A proline on a β-strand sat in the middle of the site, its ring offering a small nonpolar surface for a binder to close around. It belonged to the target, a DUF4262 domain-containing protein from Jiangellaceae, and the binder facing it was a nanobody.

Target sequence: MALGTCTPLQRQQWQDQEDAWLRDTVRRHGWAVQYAAGAPPFAYTVGLWSLGHPELLVYGLDLQASAWVLNQFGDKIRDGERFGPGRPLRLTGWSHRLQLFPFHDGDDPPVLGSAQRYYDRDAGDPVPALQLFWDDAGGRFPWDDGYDLPGGLQPAPRPHTPG

Starting nanobody: EVQLVESGGGLVQPGRSLTLSCAASGFTSSSDPYTWYRQAPGKQRELVAFIYGSFTYYADSVKGRFTISRDNAKNSIYLQMNSLRPEDTALYYCAAWSGSRLVTGRTPDYWGQGTQVTVSS

Modelled complex:
Amino acid sequence: MALGTCTPLQRQQWQDQEDAWLRDTVRRHGWAVQYAAGAPPFAYTVGLWSLGHPELLVYGLDLQASAWVLNQFGDKIRDGERFGPGRPLRLTGWSHRLQLFPFHDGDDPPVLGSAQRYYDRDAGDPVPALQLFWDDAGGRFPWDDGYDLPGGLQPAPRPHTPG
Amino acid sequence: EVQLVESGGGLVQPGRSLTLSCAASGFTSSSDPYTWYRQAPGKQRELVAFIYGSFTYYADSVKGRFTISRDNAKNSIYLQMNSLRPEDTALYYCAAWSGSRLVTGRTPDYWGQGTQVTVSS
Repeated sequence: MALGTCTPLQRQQWQDQEDAWLRDTVRRHGWAVQYAAGAPPFAYTVGLWSLGHPELLVYGLDLQASAWVLNQFGDKIRDGERFGPGRPLRLTGWSHRLQLFPFHDGDDPPVLGSAQRYYDRDAGDPVPALQLFWDDAGGRFPWDDGYDLPGGLQPAPRPHTPG
Repeated sequence: EVQLVESGGGLVQPGRSLTLSCAASGFTSSSDPYTWYRQAPGKQRELVAFIYGSFTYYADSVKGRFTISRDNAKNSIYLQMNSLRPEDTALYYCAAWSGSRLVTGRTPDYWGQGTQVTVSS
């Protein structure tokens, strides 16, 4: 017997409980925030698409910061604001600038797994999402010269060569 | 291969309206993100409007005046530009992010050649 090994049934029961909590949270509050510890850690919303806005995803922040940032955006979106790609923006009370880009979730399992289950989306049909990027203490984003945080902290899209 | 062809640019007087069209050919998804960008002489290229499924988003400078839309039957993206101002003068580009990418792209994967809009009396 492998110690600490979770059976398929135990994994499904845990996921069912989390999915139930998530549906209840979205019903009561409008969205939920999912956090995944790891290297890098990440967090995303579930519920914003029902409000007519892509879900939001952020990497490289701890649980408290991730929840704060995503809930600030959620509050603004509930109040009718829209956010998309473009010039960097700021949240009142936070020192980092933020910039958004489309996130196409093509991974298996998906990065936004709880959102995919919530909206009953197949793997080839990802829920619309935008990734939030935040700048370092010098005001640099991961693609800027002199960016002073680990390169993998915020997985950045790779540039395309124009065809 | 995706190809994007803009049309509908021209010379118009301030306060008038113009509709730009972007015909997309090749394999695209109706949920792929599309963007209109513009570039005025001597200025950086800037986002004007963004459509991603049913979601739309606009630069502050054009909110309330410009509308992006999609006609899936014609595989076309439109930019309705109302109340045009001289500062809207620019080369306008239609651009798309491919939905087949496994990681997000910071810049669109496909670009049209651009269509000129000039707003002057």

Every structure here was computed, and every effect came from comparing predicted interfaces, with nothing measured. Residues are numbered sequentially along each chain, without an antibody numbering scheme.

That proline, the target's Pro102, was surrounded by side chains from all three of the nanobody's binding loops. CDR2 also lay against the target loops carrying His53 and Pro54 and running from Arg82 to Pro85, while CDR3 reached the target's Phe101, Trp143 and Pro157. Each variant was made from the best design so far, called the parent.

The first variant changed Leu102 to Trp in the binder's CDR3, where the leucine had only grazed the target's His104. With the parent as the baseline, the mutation raised predicted affinity. The tryptophan lay against the target's Pro102, Phe103 and His104, probably because its broad indole ring could cover a stretch that leucine hardly reached. Trp102 was carried forward.

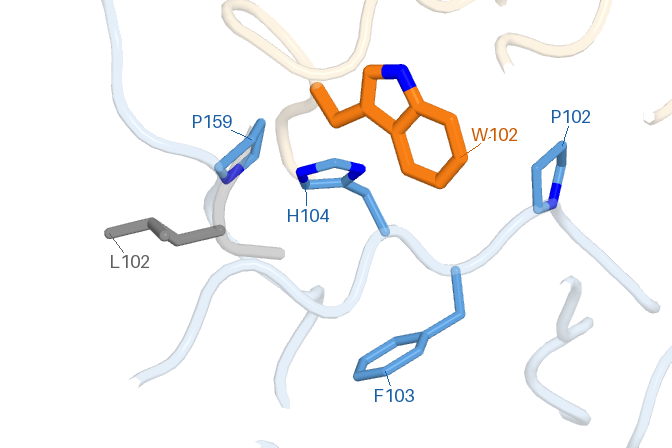
Leu102 to Trp, with the old binder laid onto the new pose, the old side chain in gray, the new one in orange, and the target's Pro102, Phe103, His104 and Pro159 in blue. Here and below, any dashes link polar atoms that lie close in one sampled model; the description keeps to bonds found in a majority of the models.

Two CDR2 mutations came together, Phe55 to Tyr and Tyr57 to Arg. Phe55 had rested on the target's His53, Pro54 and Arg82, and Tyr57 had run along its loop from Arg82 to Pro85. Against the parent, the pair was predicted to be far worse. The nanobody could no longer be placed reliably, so there were no new contacts to read. An arginine near the target's Arg82 might have been repelled, but this variant could not separate the two mutations.

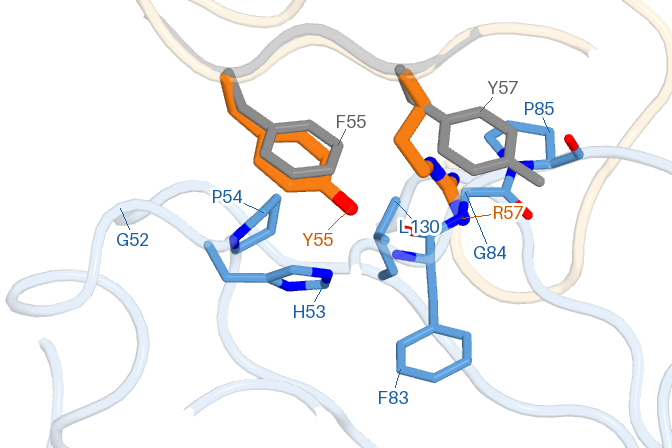
Phe55 to Tyr and Tyr57 to Arg, laid onto the parent's pose near the target's His53, Pro54, Phe83, Gly84 and Pro85.

In CDR1, Pro33 to Gly removed a ring that had sat against the target's Pro102. With glycine in place, predicted binding fell. Position 33 lost steady contact, and three neighbors loosened too: the binder's Tyr52, Tyr57 and Trp102 came away from the target's Ala129, Pro85 and Phe103, respectively. Proline restricts the backbone and glycine frees it, so Pro33 may have been steadying the binding surface as well as touching the target.

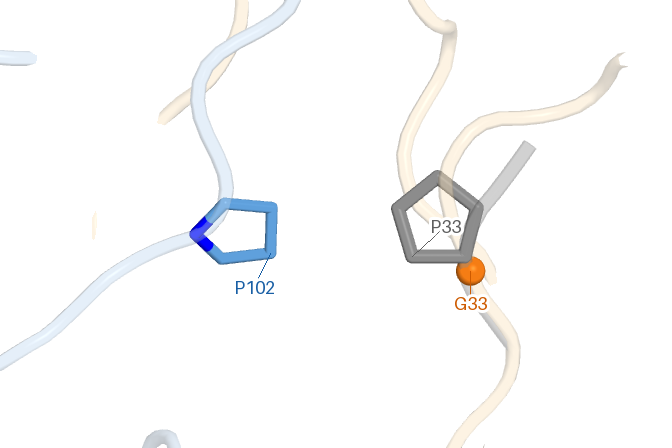
Pro33 to Gly beside the target's Pro102.

Phe55 to Met put a flexible chain where the binder's ring had met the target's His53, Pro54 and Arg82. On the prediction, this nanobody plausibly bound far worse than the parent, and no dependable pose emerged. Methionine is hydrophobic and fairly close in size, which suggested that this spot needed the flat, rigid face of an aromatic ring.

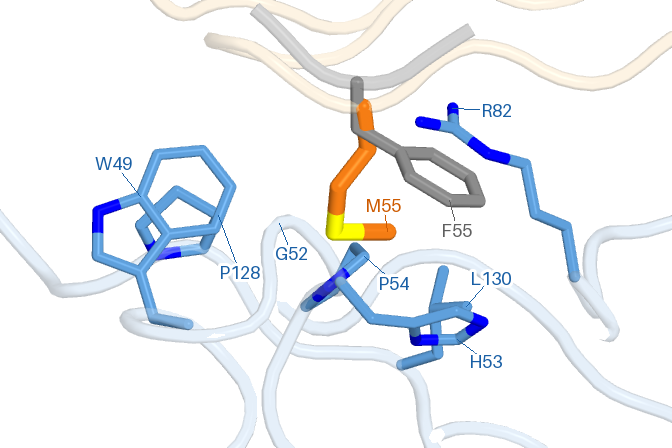
Phe55 to Met, laid onto the parent's pose among target residues including His53, Pro54 and Arg82.

Phe50 to Ile altered the CDR2 residue that had bridged the target's Pro85, Pro102 and Leu130. Checked computationally, it looked like a large downgrade. The model settled on no convincing complex. A shorter, branched side chain probably could not span three nonpolar residues from separate parts of the target's chain.

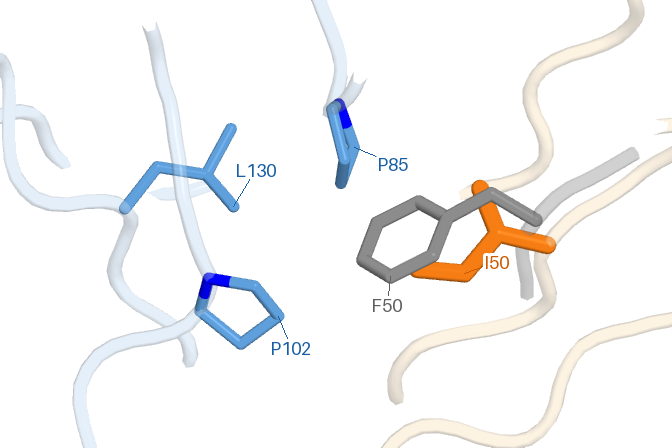
Phe50 to Ile with the target's Pro85, Pro102 and Leu130.

The next variant combined Ser100 to Trp and Trp102 to His in CDR3. The serine had made no lasting contact, while the tryptophan had covered the target's Pro102, Phe103 and His104. Together the mutations kept predicted affinity at about the parent's level. The new Trp100 brushed the target's His104 and Gly106, and the binder's His102 just reached His104. Either one tryptophan made up for the other or the packing at position 102 was dispensable; the contacts did not say which. The parent stayed.

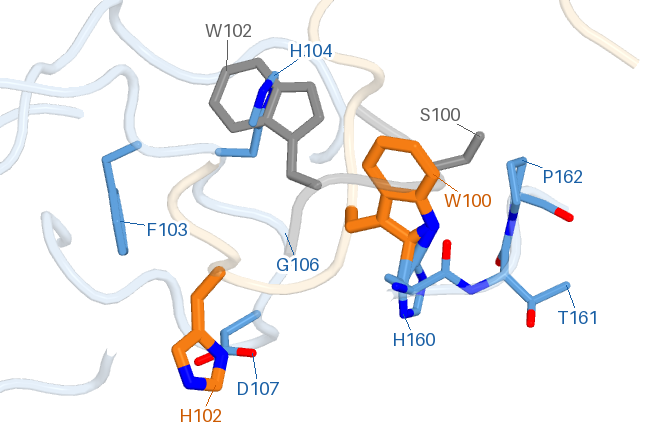
Ser100 to Trp and Trp102 to His, with the old binder laid onto the new pose, near the target's Phe103, His104 and Gly106.

Also in CDR3, Gly99 to Leu was paired with Val103 to Ser. The glycine had lightly touched the target's His104, and the valine had skimmed its Pro157 and Arg158. Set against the parent, the computed verdict was better. Leu99 leaned on the target's His104 and made a backbone hydrogen bond to it, while Ser103 held no steady contact. The gain could have come from those contacts or from putting a small polar residue at a little-used position. Both mutations entered the parent.

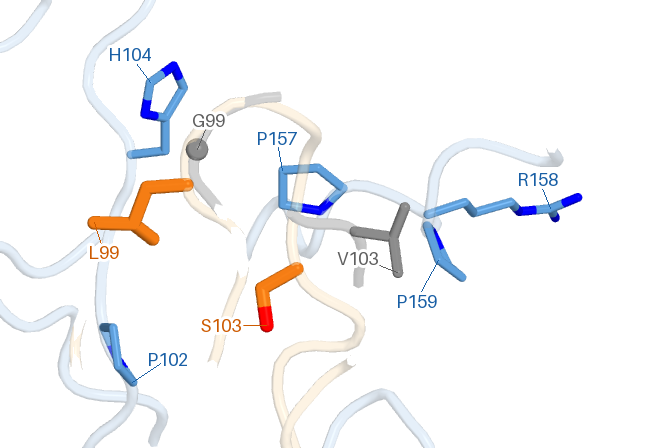
Gly99 to Leu and Val103 to Ser near the target's Pro102, His104, Pro157 and Arg158.

Phe55 to Val came with Ser100 to Gly, changing the binder's ring against the target's His53, Pro54 and Arg82 and a serine that now grazed its His104. With both in place, predicted binding fell sharply, leaving no trustworthy pose. Glycine may have loosened CDR3, but the earlier methionine result made the missing ring the likelier cause.

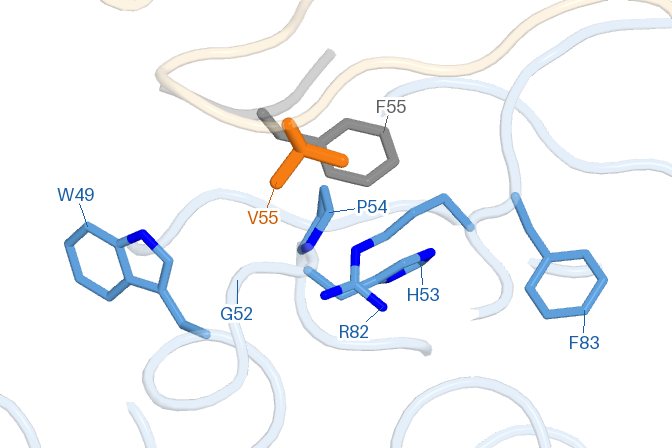
Phe55 to Val with the target's Trp49, His53, Pro54 and Arg82.

Another variant joined Thr56 to Tyr in CDR2 with Ser103 to Asn in CDR3. Thr56 had hydrogen-bonded to the target's Arg82 through both backbone and side chain, whereas Ser103 had no regular partner. As modelled, the nanobody plausibly bound worse. Tyr56 kept only the backbone bond, and Asn103 made glancing contact with the target's Pro102, Phe103, His104 and Arg158. Tyrosine holds its hydroxyl much farther out than threonine, so the lost bond was a reasonable explanation, though the asparagine may have contributed.

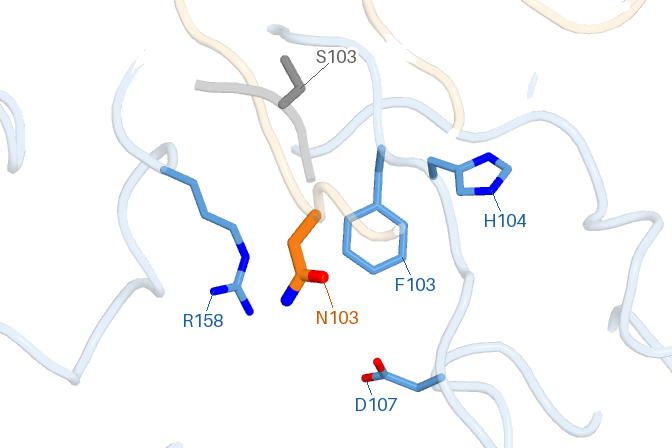
Ser103 to Asn, with the old binder laid onto the new pose, near the target's Phe103, His104, Asp107 and Arg158.

Phe50 to Ser put a small polar group in place of the binder's ring between the target's Pro85, Pro102 and Leu130. In silico, this looked like a severe downgrade, and the binding geometry became uncertain. Like isoleucine, serine probably left the space underfilled, and its hydroxyl had little to offer those nonpolar side chains.

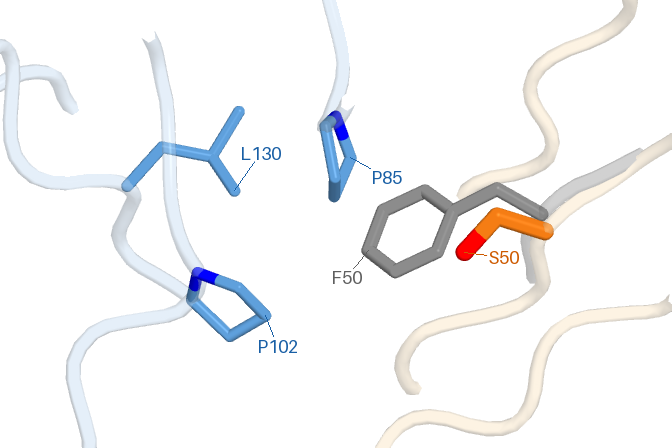
Phe50 to Ser facing the target's Pro85, Pro102 and Leu130.

Tyr34 to Met changed a CDR1 residue that had no consistent contact with the target. Relative to the parent, it left predicted affinity near baseline. Methionine made no steady contact either, so this position seemed to lie outside the interface despite being next to the binder's Pro33. The mutation was not kept.

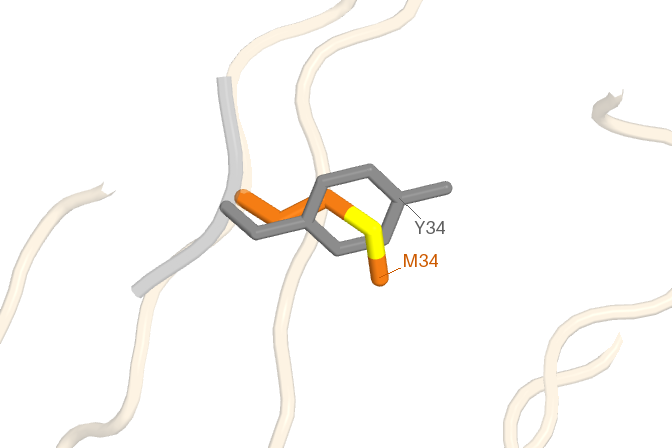
Tyr34 to Met, with no target residue close enough to be drawn.

Tyr52 to Met and Tyr57 to Glu replaced two CDR2 rings at once. Tyr52 had nestled against the target's Pro54, Pro128, Ala129 and Leu130 and hydrogen-bonded to the backbone of its Phe103 and Ala129. Tyr57 had covered the target's Arg82 to Pro85. Compared with the parent, the prediction came out far worse, with no reliable placement of the nanobody. Losing two broad faces against a proline-rich surface was the probable cause, although neither mutation could be blamed individually.

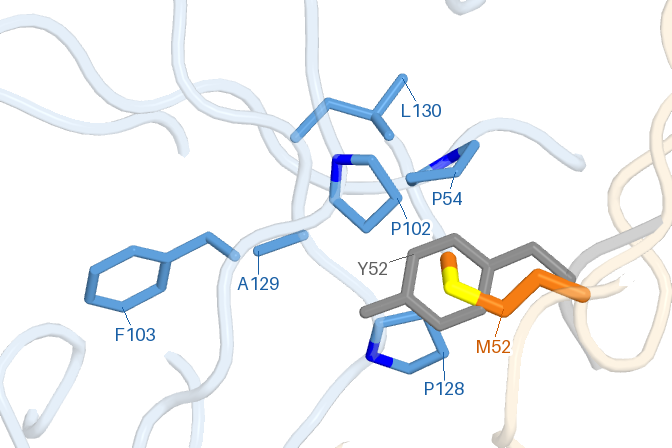
Tyr52 to Met, laid onto the parent's pose near the target's Pro54, Phe103, Pro128, Ala129 and Leu130.

Gly53 to Ile added a side chain at a CDR2 position that had made no steady contact. With isoleucine in place, predicted binding rose. It packed against the target's Pro128 and against Trp49, on a target helix. Next door, the binder's Tyr52 lost its hydrogen bonds to the target backbone and its packing against Ala129, so the newly covered hydrophobic surface apparently outweighed those losses. Ile53 joined the parent.

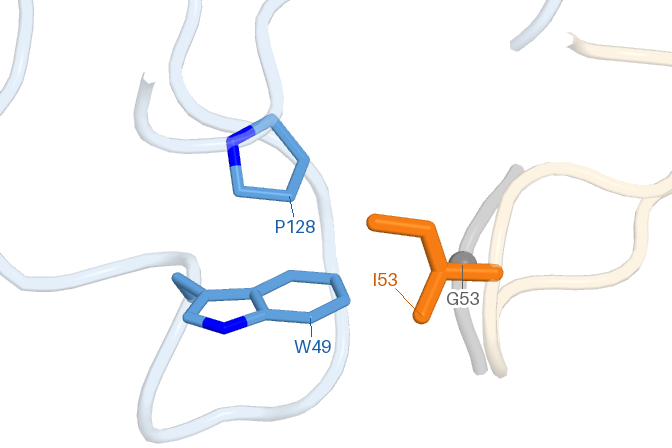
Gly53 to Ile with the target's Trp49 and Pro128.

Leu99 to Gly reversed an earlier CDR3 mutation, removing the side chain that had leaned on the target's His104. By the prediction, the nanobody plausibly bound about as well as before. Glycine retained the backbone hydrogen bond to His104, suggesting that the leucine side chain added little in this parent. The earlier gain may have owed more to that bond or to the binder's Ser103. The parent kept Leu99.

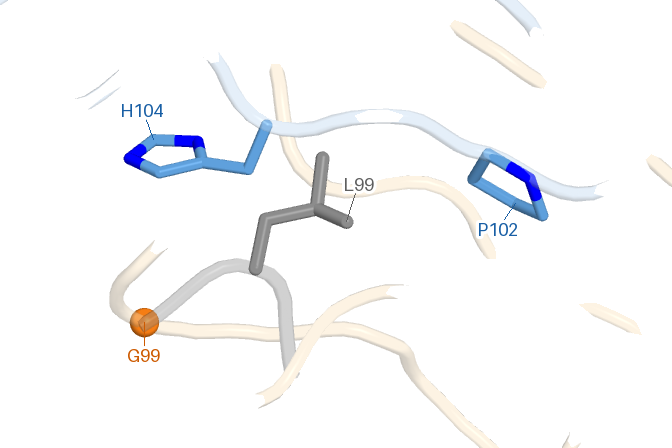
Leu99 to Gly beside the target's Pro102 and His104.

Ser100 to Lys introduced a charge at a CDR3 position with no stable target contact in this parent. Checked by computation, it looked like a wash. The lysine only grazed the target's His104 and probably remained mostly in solvent, where a charge costs little. Ser100 stayed.

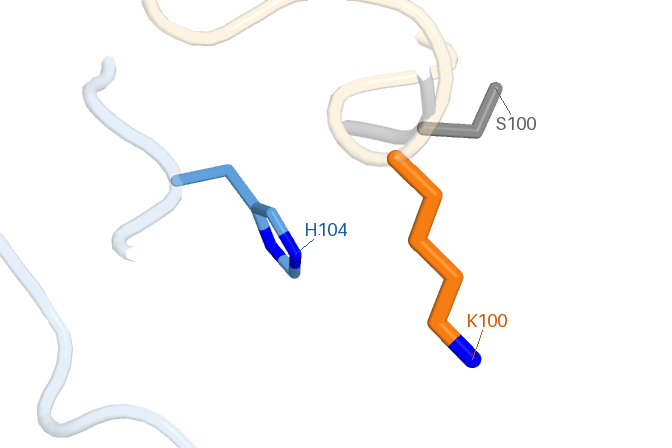
Ser100 to Lys near the target's His104.

Tyr57 to Arg was then combined with Arg106 to Gly. The binder's Tyr57 had lined the target loop from Arg82 to Pro85, and its Arg106, in CDR3, had rested on the target's Phe101 and Trp143. Taking the parent as the baseline, the pair greatly lowered predicted affinity. No credible pose remained. Every variant lacking Tyr57 had fared this badly, which pointed to that ring, but removing an arginine from two aromatic partners could also have been costly.

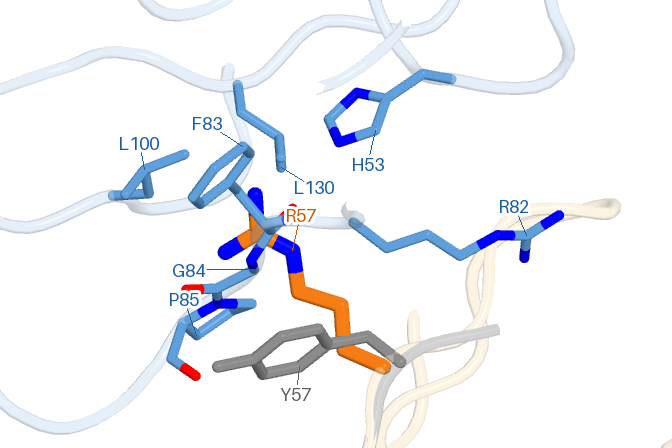
Tyr57 to Arg, laid onto the parent's pose along the target's Arg82, Phe83, Gly84 and Pro85.

Phe55 to Tyr returned, this time with Thr104 to Ser in CDR3. The phenylalanine had sat on the target's His53, Pro54 and Arg82, and the threonine had brushed its Ala156 and Pro157. Against the parent, the computed result was roughly equivalent. Tyr55 preserved the packing and added hydrogen bonds to the target's His53 and the backbone of its Phe83. Meanwhile, the binder's Ser104 had no steady contact, and its Thr56 lost the side-chain bond to Arg82. Gains and losses may have cancelled, and the parent was retained. Since tyrosine appeared tolerable here, Tyr57 to Arg became the stronger suspect in their earlier pairing.

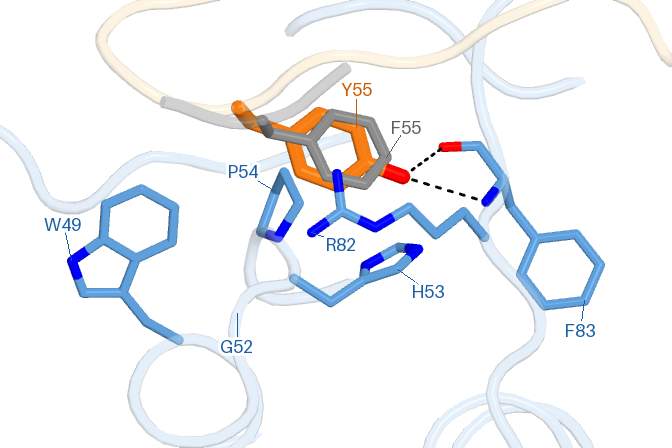
Phe55 to Tyr with the target's His53, Pro54, Arg82 and Phe83.

Ser54 to Gly trimmed a CDR2 residue that had just reached the target's Trp49. With glycine in place, predicted binding stayed about level. The faint contact disappeared, so it had probably contributed little, and the mutation was not carried forward.

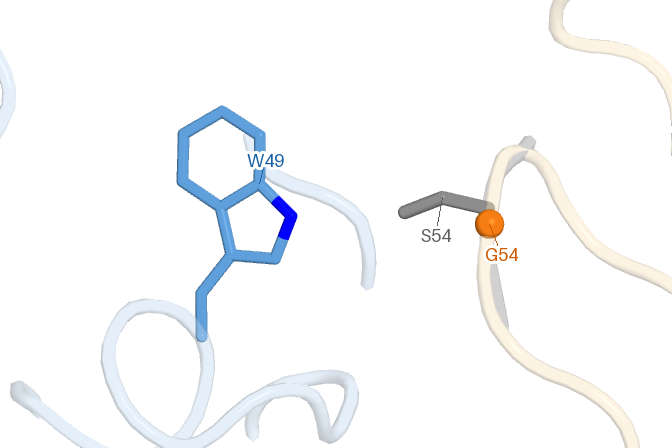
Ser54 to Gly near the target's Trp49.

The best design overall carried Gly53 to Ile, Gly99 to Leu, Leu102 to Trp and Val103 to Ser. Its predicted binding ranked far above that of the starting nanobody, and its interface was modelled with moderate confidence.

Final nanobody: EVQLVESGGGLVQPGRSLTLSCAASGFTSSSDPYTWYRQAPGKQRELVAFIYISFTYYADSVKGRFTISRDNAKNSIYLQMNSLRPEDTALYYCAAWSLSRWSTGRTPDYWGQGTQVTVSS

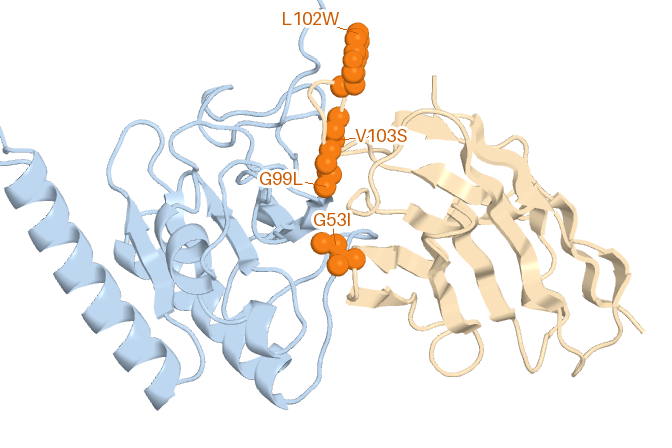
The whole final complex, with the target in pale blue, the binder in pale orange and the side chains that differ from the start as orange spheres.

Above all, the predictions favored aromatic rings in CDR2 laid against this target's prolines. The binder's position 50 preferred phenylalanine, bridging the target's Pro85, Pro102 and Leu130, and position 55 accepted phenylalanine or tyrosine against the target's His53, Pro54 and Arg82. The binder's Tyr57 also looked important, though it was only changed in pairs. The case for its Tyr52, Thr56 and Arg106 was thinner, each resting on contacts and a single paired variant.

Around that core, the predictions favored a rigid proline at binder position 33, a hydrophobic side chain at 53 reaching the target's Trp49 and Pro128, and tryptophan over leucine at 102, although that tryptophan was not among the final model's firm contacts. Binder positions 34, 54, 99 and 100 tolerated the single mutations tried. The changes to avoid, on these predictions, were glycine at 33, nonaromatic residues at 50 or 55 even when hydrophobic, and probably a charge of either sign in place of the ring at 57.